Engineer: The site features a tryptophan on a helix of the target, an IrrE N-terminal-like domain-containing protein from Streptosporangium. Our binder is an antibody Fv.

Target: MRLPVQDGGWDRSPGVYDPVARRIGVGTVPSPSVSVCGHELGHACDHMDGFPSRAQLWAGLHRQCADHLASPYREDAGELFAECFACVLTRRVTRLIRLLGDEARAEGVYHWLSGRYGIG

Starting design: VH: QVQLQESGGGLVQPRGSLKLSCAASGFRFKYTIMNWVRQAPGKGLEWVARIRSKKKNYATYYADSVRDRFTISRDDSQSMLYLQMNNLKTEDTGIYYCVRSNALKGFDYWGQGTTLTVSS VL: DIQLTQSPSSLAVSAGEKVTMNCKSSQNLLDSDFGLSALAWYRQKPGQSPKLLIYWASNRQSGVPDRFTGSGSGTDFTLTISSVQAEDLAVYYCKQSLKGPTFGGGTKLEIK

In silico complex, binder last:
């Protein structure tokens, strides 16, 4: 089931608000990849699978995260896809949560990628 | 592999109480939105309750039919989901499913169910 | 609440035939962020729990055969099985998740 918008599924509630973490990690300095090789493998999988990063599901996910994301992930859904892939491949769930800004979002993405590509 | 196993169903008299349990494994339960869904004998499906993660203050949501009688709760240290049911009515009779929410796919995994019978 | 009406309530077909079943919502299910309708299809085989078939109206869950196709948007949705097999004997439910989740009444598929 997809979470209803009114029930705060993808919400950016005050509980996500951390002025120091947001200013350092999200809005001003791009986070380096958890794995350069994993990130590039993510791009390759995106390409070979017909660019799910450009499909409406991932475009919607990208829009929901946009205010939280740092560059280059805010501007490029393919970069977001590749970094999510890298986080799942390396099993760095805490880093995926920081990237996506929400625990349930991260867990949903983790299982979507692990189920589709056999990683994680 | 994801596993959800419900227990605690049984025969209860009207106005009685019963607590259902669901043991979860194979995913990060503490990050995941969890639900109860029920099915009356020979009937369709009805969503009953939802509970969010600790970071969302364990926020709970209920169907109108069970509000103020049922309480959903969770124990993240044991990966357990619960449904406390009070003031039971015959219309509460049915199979109760523990259900995981995936932020991208919705109700993507269901347990086997446990049966509640409310009868004099 | 958003009400979902499924039709037909039951049908019986021979193996190999095409089956179409419908789900109509009392409200538009379009999610503004995704540009997709928040509608899913579940299959419940006799004696089993429901299993996810289709999410966001047309996306097949992993492991679901190509013969299952979800289509439609807004308020009118269709599940199509292109060549029914014996194991498709089940009740099929639609579910919306735009608001508090609700299910349709189900369509029972029988194989002659």
């Amino acid at each position: 089931m997809r979470l209803p918008v009114q029930d705060g599924g993808w919400d950016r509630s005050p509980g996500v608000y951390d002025p120091v973490a947001r200013r350092i990690g999200v809005g001003t300095v791009p986070s380096p990849s958890v794995s350069v090789c994993g990130h590039e493998l993510g791009h390759a999988c995106d390409h070979m699978d017909g660019f799910p990063s450009r499909a409406q599901l991932w475009a919607g996910l990208h829009r929901q995260c946009a205010d939280h994301l740092a560059s280059p992930y805010r501007e490029d859904a393919g970069e977001l896809f590749a970094e999510c892939f890298a986080c799942v491949l390396t099993r760095r769930v805490t880093r995926l949560i920081r990237l996506l800004g929400d625990e349930a979002r991260a867990e949903g993405v983790y299982h979507w990628l692990s189920g589709r590509y056999g990683i994680g | 592999q994801v596993q959800l196993q419900e227990s605690g169903g049984g025969l209860v008299q009207p106005r009685g109480s019963l607590k259902l349990s669901c043991a979860a494994s194979g995913f990060r339960f503490k990050y995941t939105i969890m639900n109860w869904v029920r099915q009356a004998p020979g009937k369709g499906l009805e969503w009953v309750a939802r509970i969010r993660s600790k970071k969302k203050n364990y926020a709970t949501y209920y169907a109108d039919s069970v509000r103020d009688r049922f309480t959903i709760s969770r124990d993240d240290s044991q990966s357990m989901l619960y449904l406390q049911m009070n003031n039971l009515k015959t219309e509460d009779t049915g199979i109760y499913y523990c259900v995981r929410s995936n932020a991208l796919k919705g109700f993507d995994y269901w347990g086997q169910g446990t049966t509640l019978t409310v009868s004099s | 609440d958003i009400q979902l009406t499924q039709s037909p309530s039951s049908l019986a077909v021979s193996a190999g035939e095409k089956v179409t079943m419908n789900c109509k919502s009392s409200q538009n299910l379009l999610d503004s962020d995704f540009g997709l309708s928040a509608l899913a299809w579940y299959r419940q085989k006799p004696g089993q729990s429901p299993k996810l078939l289709i999410y966001w109206a047309s996306n097949r869950q992993s492991g679901v055969p190509d013969r299952f196709t979800g289509s439609g948007s807004g308020t009118d949705f269709t599940l199509t099985i292109s060549s029914v097999q014996a194991e498709d004997l089940a009740v099929y439910y639609c579910k919306q998740s735009l608001k508090g989740p609700t299910f349709g009444g189900g369509t029972k598929l029988e194989i002659k």

Analyst: That tryptophan is W112. Numbering is sequential along each chain, with H: for heavy, L: for light and no prefix for the target. Every structure and outcome here is a computed estimate, not a measurement.

Engineer: Round one pairs H:S53G with H:G106N. H:S53 in CDR-H2 hydrogen-bonds to E103, while H:G106 in CDR-H3 grazes M1. Keep, cut, or indifferent?

Analyst: Cut; predicted binding is far worse, with no reliable pose. Removing a side chain beside E103 or crowding a loop glycine could be responsible.

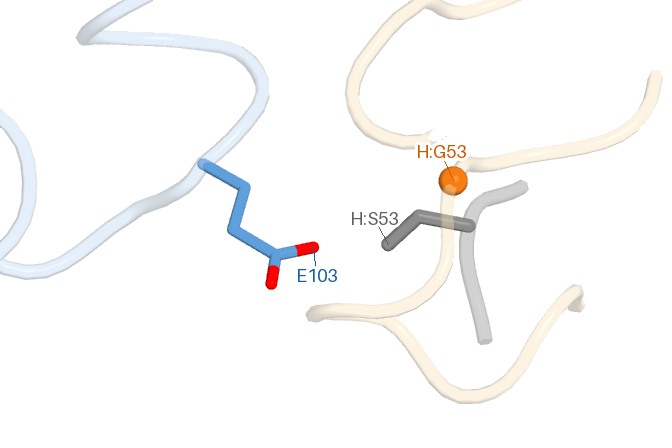
H:S53G near E103, overlaid on the earlier pose, with old side chains gray, new ones orange and target residues blue. Dashes in these pictures mark polar contacts in a single prediction; a bond that most other predictions lack is treated as absent in the text.

Engineer: Next are H:Y31K and L:F34Y. H:Y31 in CDR-H1 packs against V93, I97 and E103; L:F34 in CDR-L1 against R2, L57, G60, L61 and Q64. Is binding preserved?

Analyst: No, it's predicted to fall sharply, and the placement is uncertain. Lysine may suit the nonpolar V93 and I97 poorly, but the edits aren't separated.

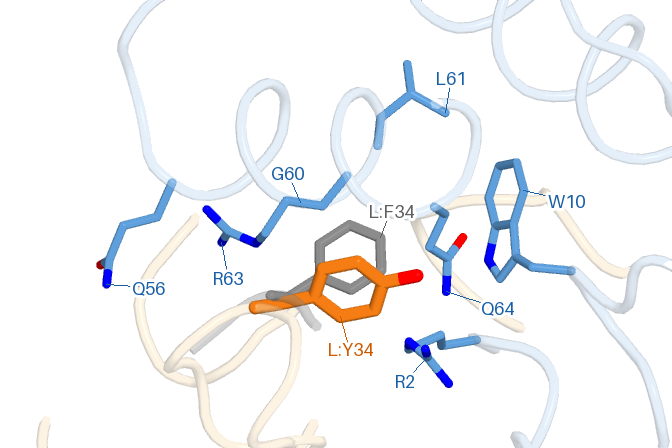
L:F34Y overlaid on the earlier pose near G60, L61 and Q64.

Engineer: L:G35 makes a backbone hydrogen bond to Q56, and L:L98 in CDR-L3 brushes P4 and V5. Do L:G35Q and L:L98M reduce affinity?

Analyst: Yes, predicted affinity plunges, leaving no trustworthy pose. Glycine may allow a backbone turn that glutamine resists.

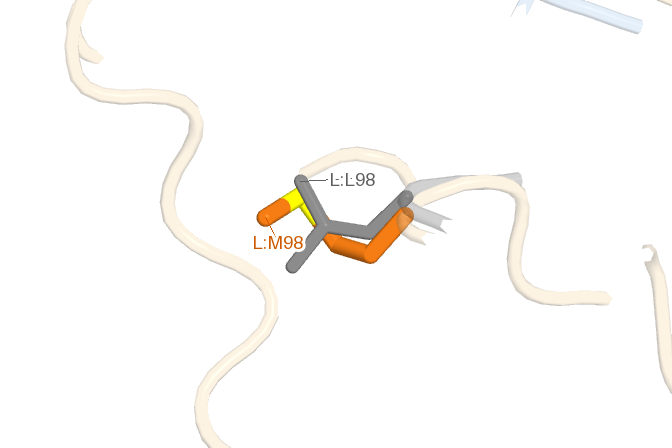
L:L98M overlaid on the earlier pose, with no target residue close enough to draw.

Engineer: H:R28 in CDR-H1 lies against V93, E107 and Y110, holding E107 by a salt bridge and backbone hydrogen bond. Does H:R28T, with H:Y31S at the neighboring patch, destabilize the association?

Analyst: Yes, the modelled association is far less stable, with no dependable pose. Two small side chains probably can't cover that surface.

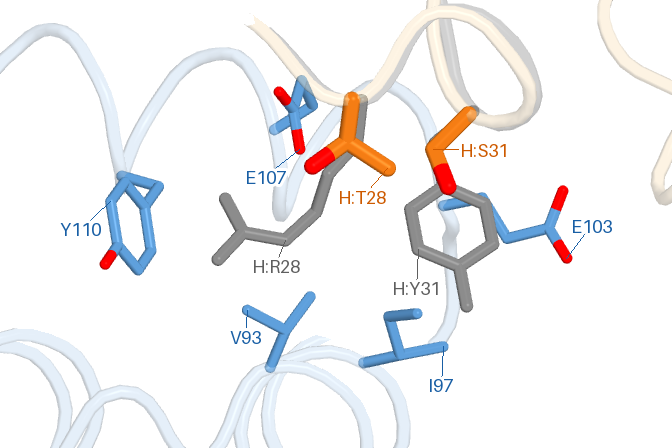
H:R28T and H:Y31S overlaid on the earlier pose near V93, I97 and E107.

Engineer: H:F27 rests on H111, and H:L104 in CDR-H3 on V109 and W112. Do H:F27I and H:L104I improve affinity?

Analyst: No, predicted affinity is steady, so the starting design stays. In a shifted pose, H:I104 adds L57, L61 and G108, while H:I27 loses H111 and H:N102 loses G108. Gains and losses may cancel.

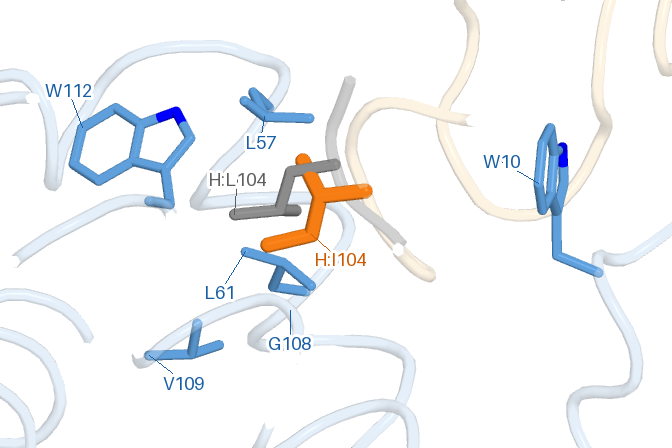
H:L104I among L57, L61, V109 and W112.

Engineer: Now H:N35Y, L:D31E and L:D33E. H:N35 has no steady contact, L:D31 salt-bridges R2, and L:D33 hydrogen-bonds to Q64 and, through backbone, R63. Your call?

Analyst: Cut; computed binding is much worse, with no clear pose. Charges are conserved, so the longer acids or bulky tyrosine may fit badly.

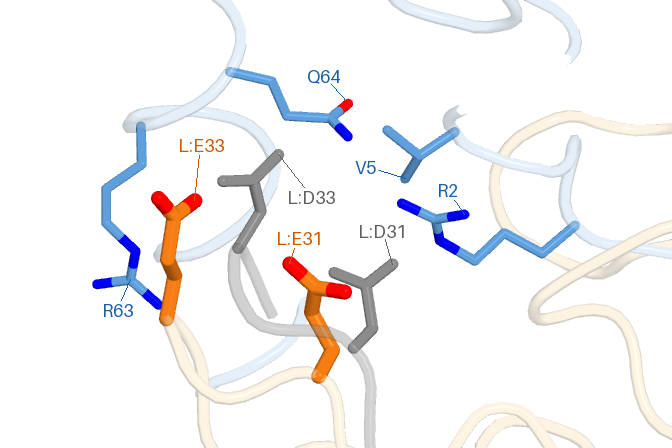
L:D31E and L:D33E overlaid on the earlier pose near R2, R63 and Q64.

Engineer: L:D31F replaces that partner of R2, and L:S62R changes a CDR-L2 serine skimming G115. Does binding survive?

Analyst: No, it's predicted to drop steeply, without a credible pose. Phenylalanine can't form the salt bridge, though the arginine may share the blame.

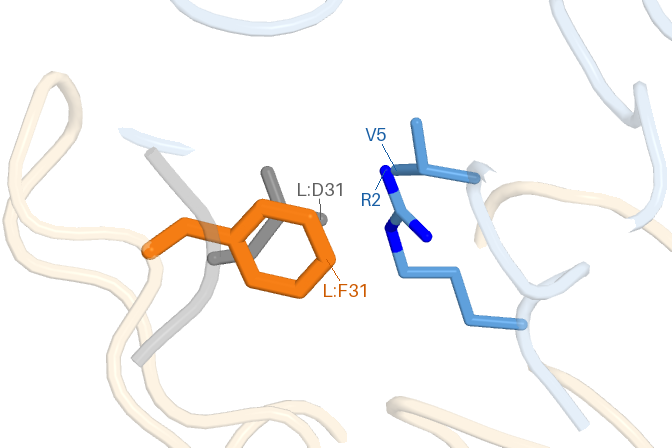
L:D31F overlaid on the earlier pose near R2 and V5.

Engineer: H:K55 leans on E103, L:L36 on Q56, and L:F34 on the patch around L61. Do H:K55S, L:F34Y and L:L36M lower affinity?

Analyst: No, predicted affinity rises, making this the running best. The pose shifts: H:S55 hydrogen-bonds to E103, L:M36 adds L57, and L:Y34 leaves R2 but hydrogen-bonds to Q64. Any could help. Tolerance of this tyrosine suggests H:Y31K was round two's problem.

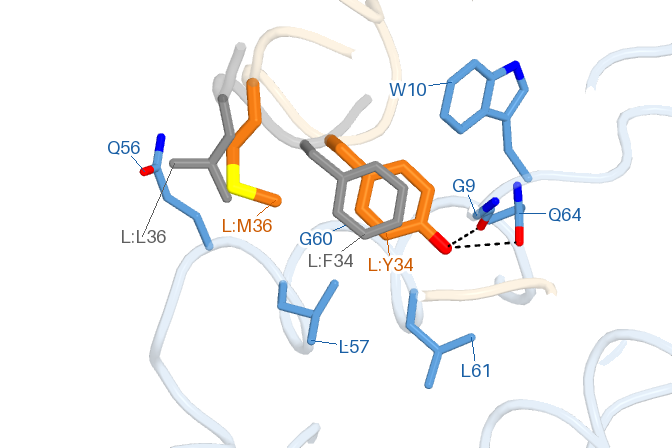
L:F34Y and L:L36M against Q56, L57, L61 and Q64.

Engineer: H:Y31 now touches V93, I97, E103 and E107, and H:S53 still bonds to E103. Do H:Y31F and H:S53L make the complex less stable?

Analyst: No, it's modelled as more stable, and both carry forward. H:F31 keeps all but V93, H:L53 packs against E103 and A104, and H:N102 regains a hydrogen bond to G108's backbone. Nonpolar coverage seems to matter more here than either hydroxyl.

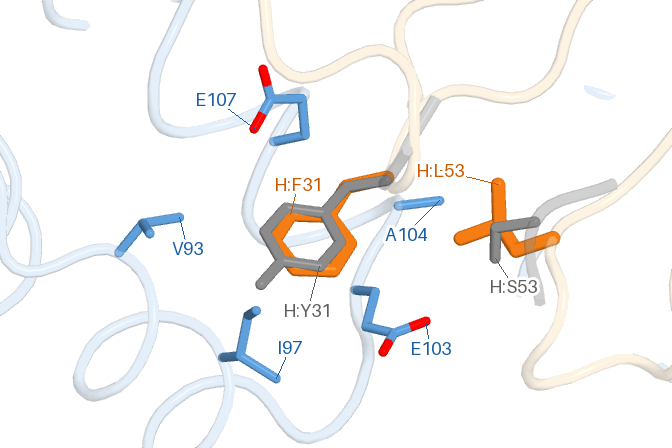
H:Y31F and H:S53L beside I97, E103, A104 and E107.

Engineer: H:K105 lies on W112. L:D33 now salt-bridges R12, touches Q64 and keeps its backbone bond to R63. Do H:K105M and L:D33I strengthen binding?

Analyst: Yes, predicted binding improves, giving a new running best. The pose shifts, with H:M105 on W112 and L:I33 against R12, R63 and Q64, its backbone bond intact. Uncharged side chains may be cheaper to bury, even at the cost of a salt bridge.

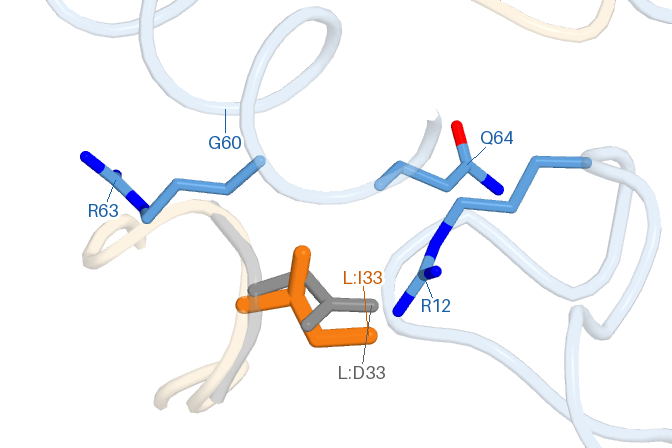
L:D33I beside R12, R63 and Q64.

Engineer: H:T32 only grazes E107, and L:L98 now grazes Q6 and G8. What's your call on H:T32S with L:L98K?

Analyst: Indifferent; predicted binding is flat, and neither is kept. H:S32 skims E107 and L:K98 skims W10, so both look peripheral.

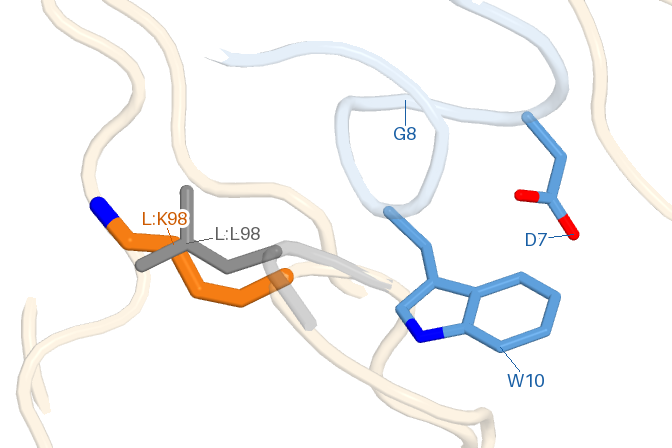
L:L98K near D7, G8 and W10.

Engineer: H:R100 in CDR-H3 packs against H111 and hydrogen-bonds to it. Is binding preserved with H:R100Y plus L:L98K?

Analyst: No, it's predicted to be far weaker, with no convincing pose. L:L98K was just tolerated, so I suspect the rigid tyrosine ring doesn't fit.

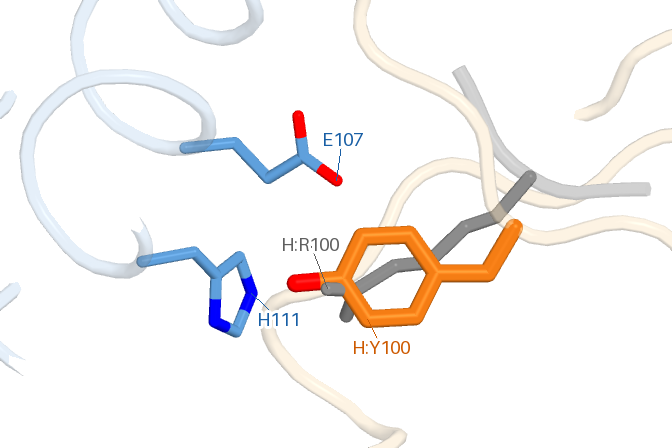
H:R100Y near E107 and H111.

Engineer: H:S55 bonds to E103. L:Y34 covers R12, L57, G60, L61 and Q64, with hydrogen bonds to R63 and Q64. Do H:S55H and L:Y34M cost affinity?

Analyst: Yes, a great deal, in the prediction. H:H55 keeps its bond, but L:M34 loses R12, L57, L61 and the Q64 bond, and H:R28 lets go of E107. The missing ring is a plausible cause, though not isolated.

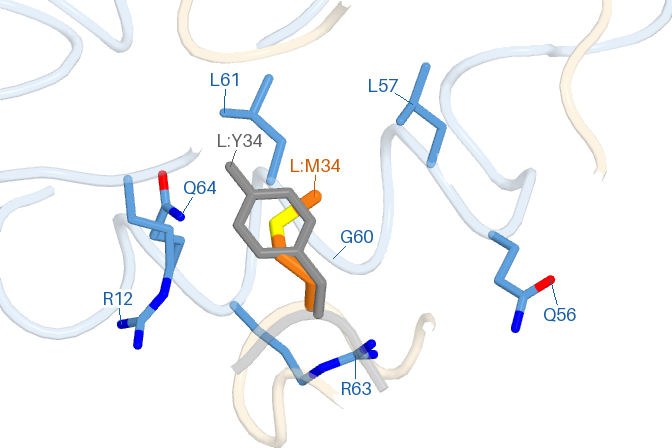
L:Y34M near L57, G60, L61 and Q64.

Engineer: H:R100N changes that H111 partner again, and L:N59I alters a CDR-L2 residue brushing L57. Is the association less stable?

Analyst: No, computed stability is about the same, and the running best stands. H:N100 loses steady contact, while L:I59 packs against L57. Either they offset each other or the arginine's contact matters little.

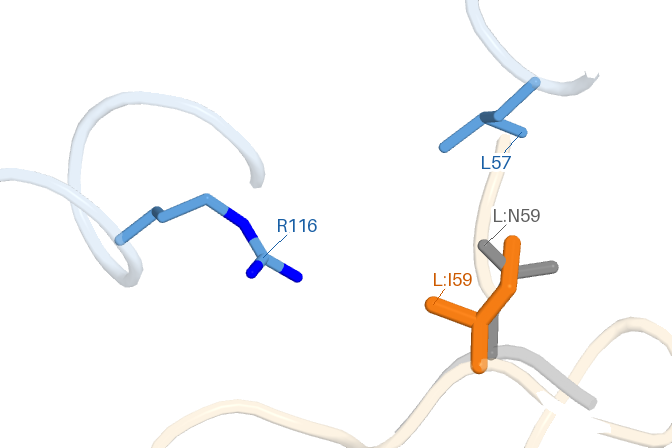
L:N59I near L57 and R116.

Engineer: With H:M105 on W112 and L:N59 still just brushing L57, do H:M105F and L:N59F improve affinity?

Analyst: No, predicted affinity drops a long way. H:F105 touches H111 and W112, and L:F59 touches L57, so the contacts don't explain it.

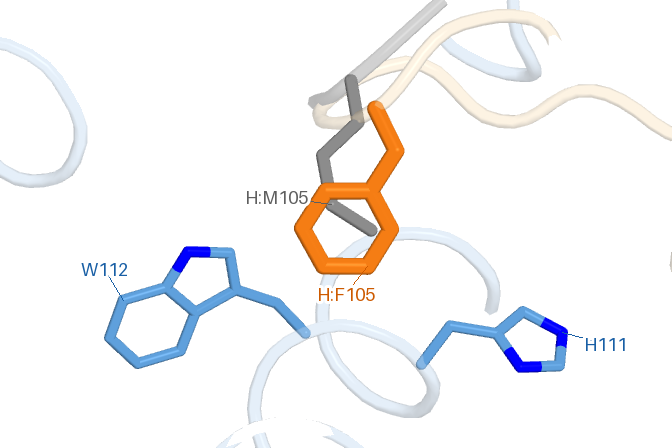
H:M105F beside H111 and W112.

Engineer: H:R52 in CDR-H2 rests on P14, and H:S101 in CDR-H3 has no steady contact. Keep or cut H:R52D with H:S101D?

Analyst: Keep; predicted binding improves, and this becomes the running best. Neither aspartate holds the target, and the shifted pose loses H:R100's bond to H111. Loop shape or overall charge might matter, but contacts leave the gain unexplained.

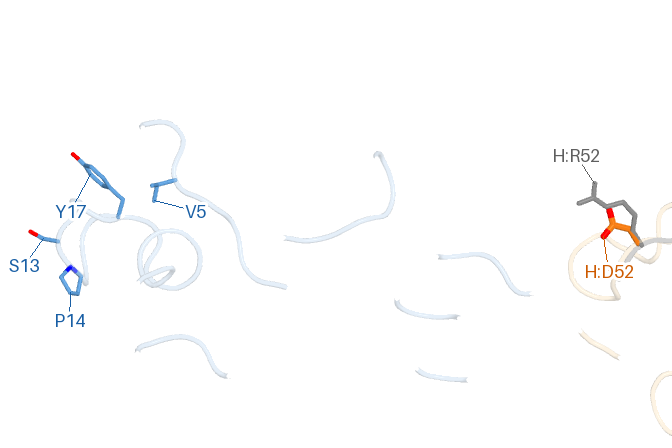
H:R52D near V5, S13, P14 and Y17.

Engineer: H:R28 still holds V93, E107 and Y110, and L:S62 skims G115 and R116. Is binding preserved with H:R28V and L:S62R?

Analyst: No, it's predicted to weaken. H:V28 keeps packing and its backbone bond at E107 but loses the salt bridge, V93 and Y110. L:R62 hydrogen-bonds to G115's backbone, apparently without compensating.

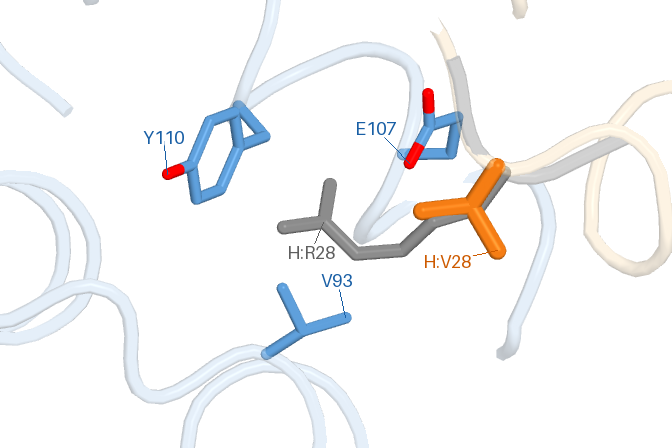
H:R28V near V93, E107 and Y110.

Engineer: Which design comes out best overall?

Analyst: Round sixteen's, predicted to bind far better than the start, with a confident interface. It carries H:Y31F, H:R52D, H:S53L, H:K55S, H:S101D, H:K105M, L:D33I, L:F34Y and L:L36M.

Final design: VH: QVQLQESGGGLVQPRGSLKLSCAASGFRFKFTIMNWVRQAPGKGLEWVARIDLKSKNYATYYADSVRDRFTISRDDSQSMLYLQMNNLKTEDTGIYYCVRDNALMGFDYWGQGTTLTVSS VL: DIQLTQSPSSLAVSAGEKVTMNCKSSQNLLDSIYGMSALAWYRQKPGQSPKLLIYWASNRQSGVPDRFTGSGSGTDFTLTISSVQAEDLAVYYCKQSLKGPTFGGGTKLEIK

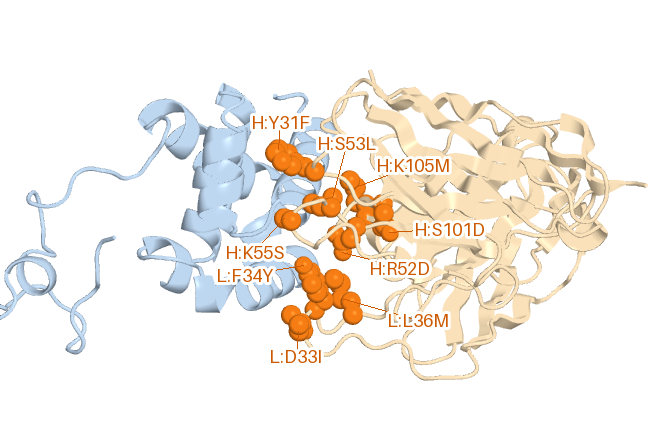
The final complex, target pale blue and binder pale orange, with changed side chains as orange spheres.

Engineer: What does this target want from a binder?

Analyst: The predictions favor coverage of its helices, secured by a few polar bonds. Around I97 to E107, that means arginine at H:28, an aromatic ring at H:31, leucine at H:53 and serine at H:55, with H:K56 pairing with D102. W112 takes aliphatic side chains at H:104 and H:105, plus a hydrogen bond from L:Y55. From Q56 to Q64, the favored run is L:I33, L:Y34, L:G35 and L:M36.

They disfavor shortening H:R28, removing the ring at H:31 or L:34, replacing L:G35, and adding rings at H:100 or H:105. Those edits all came with others, so each warning is an inference.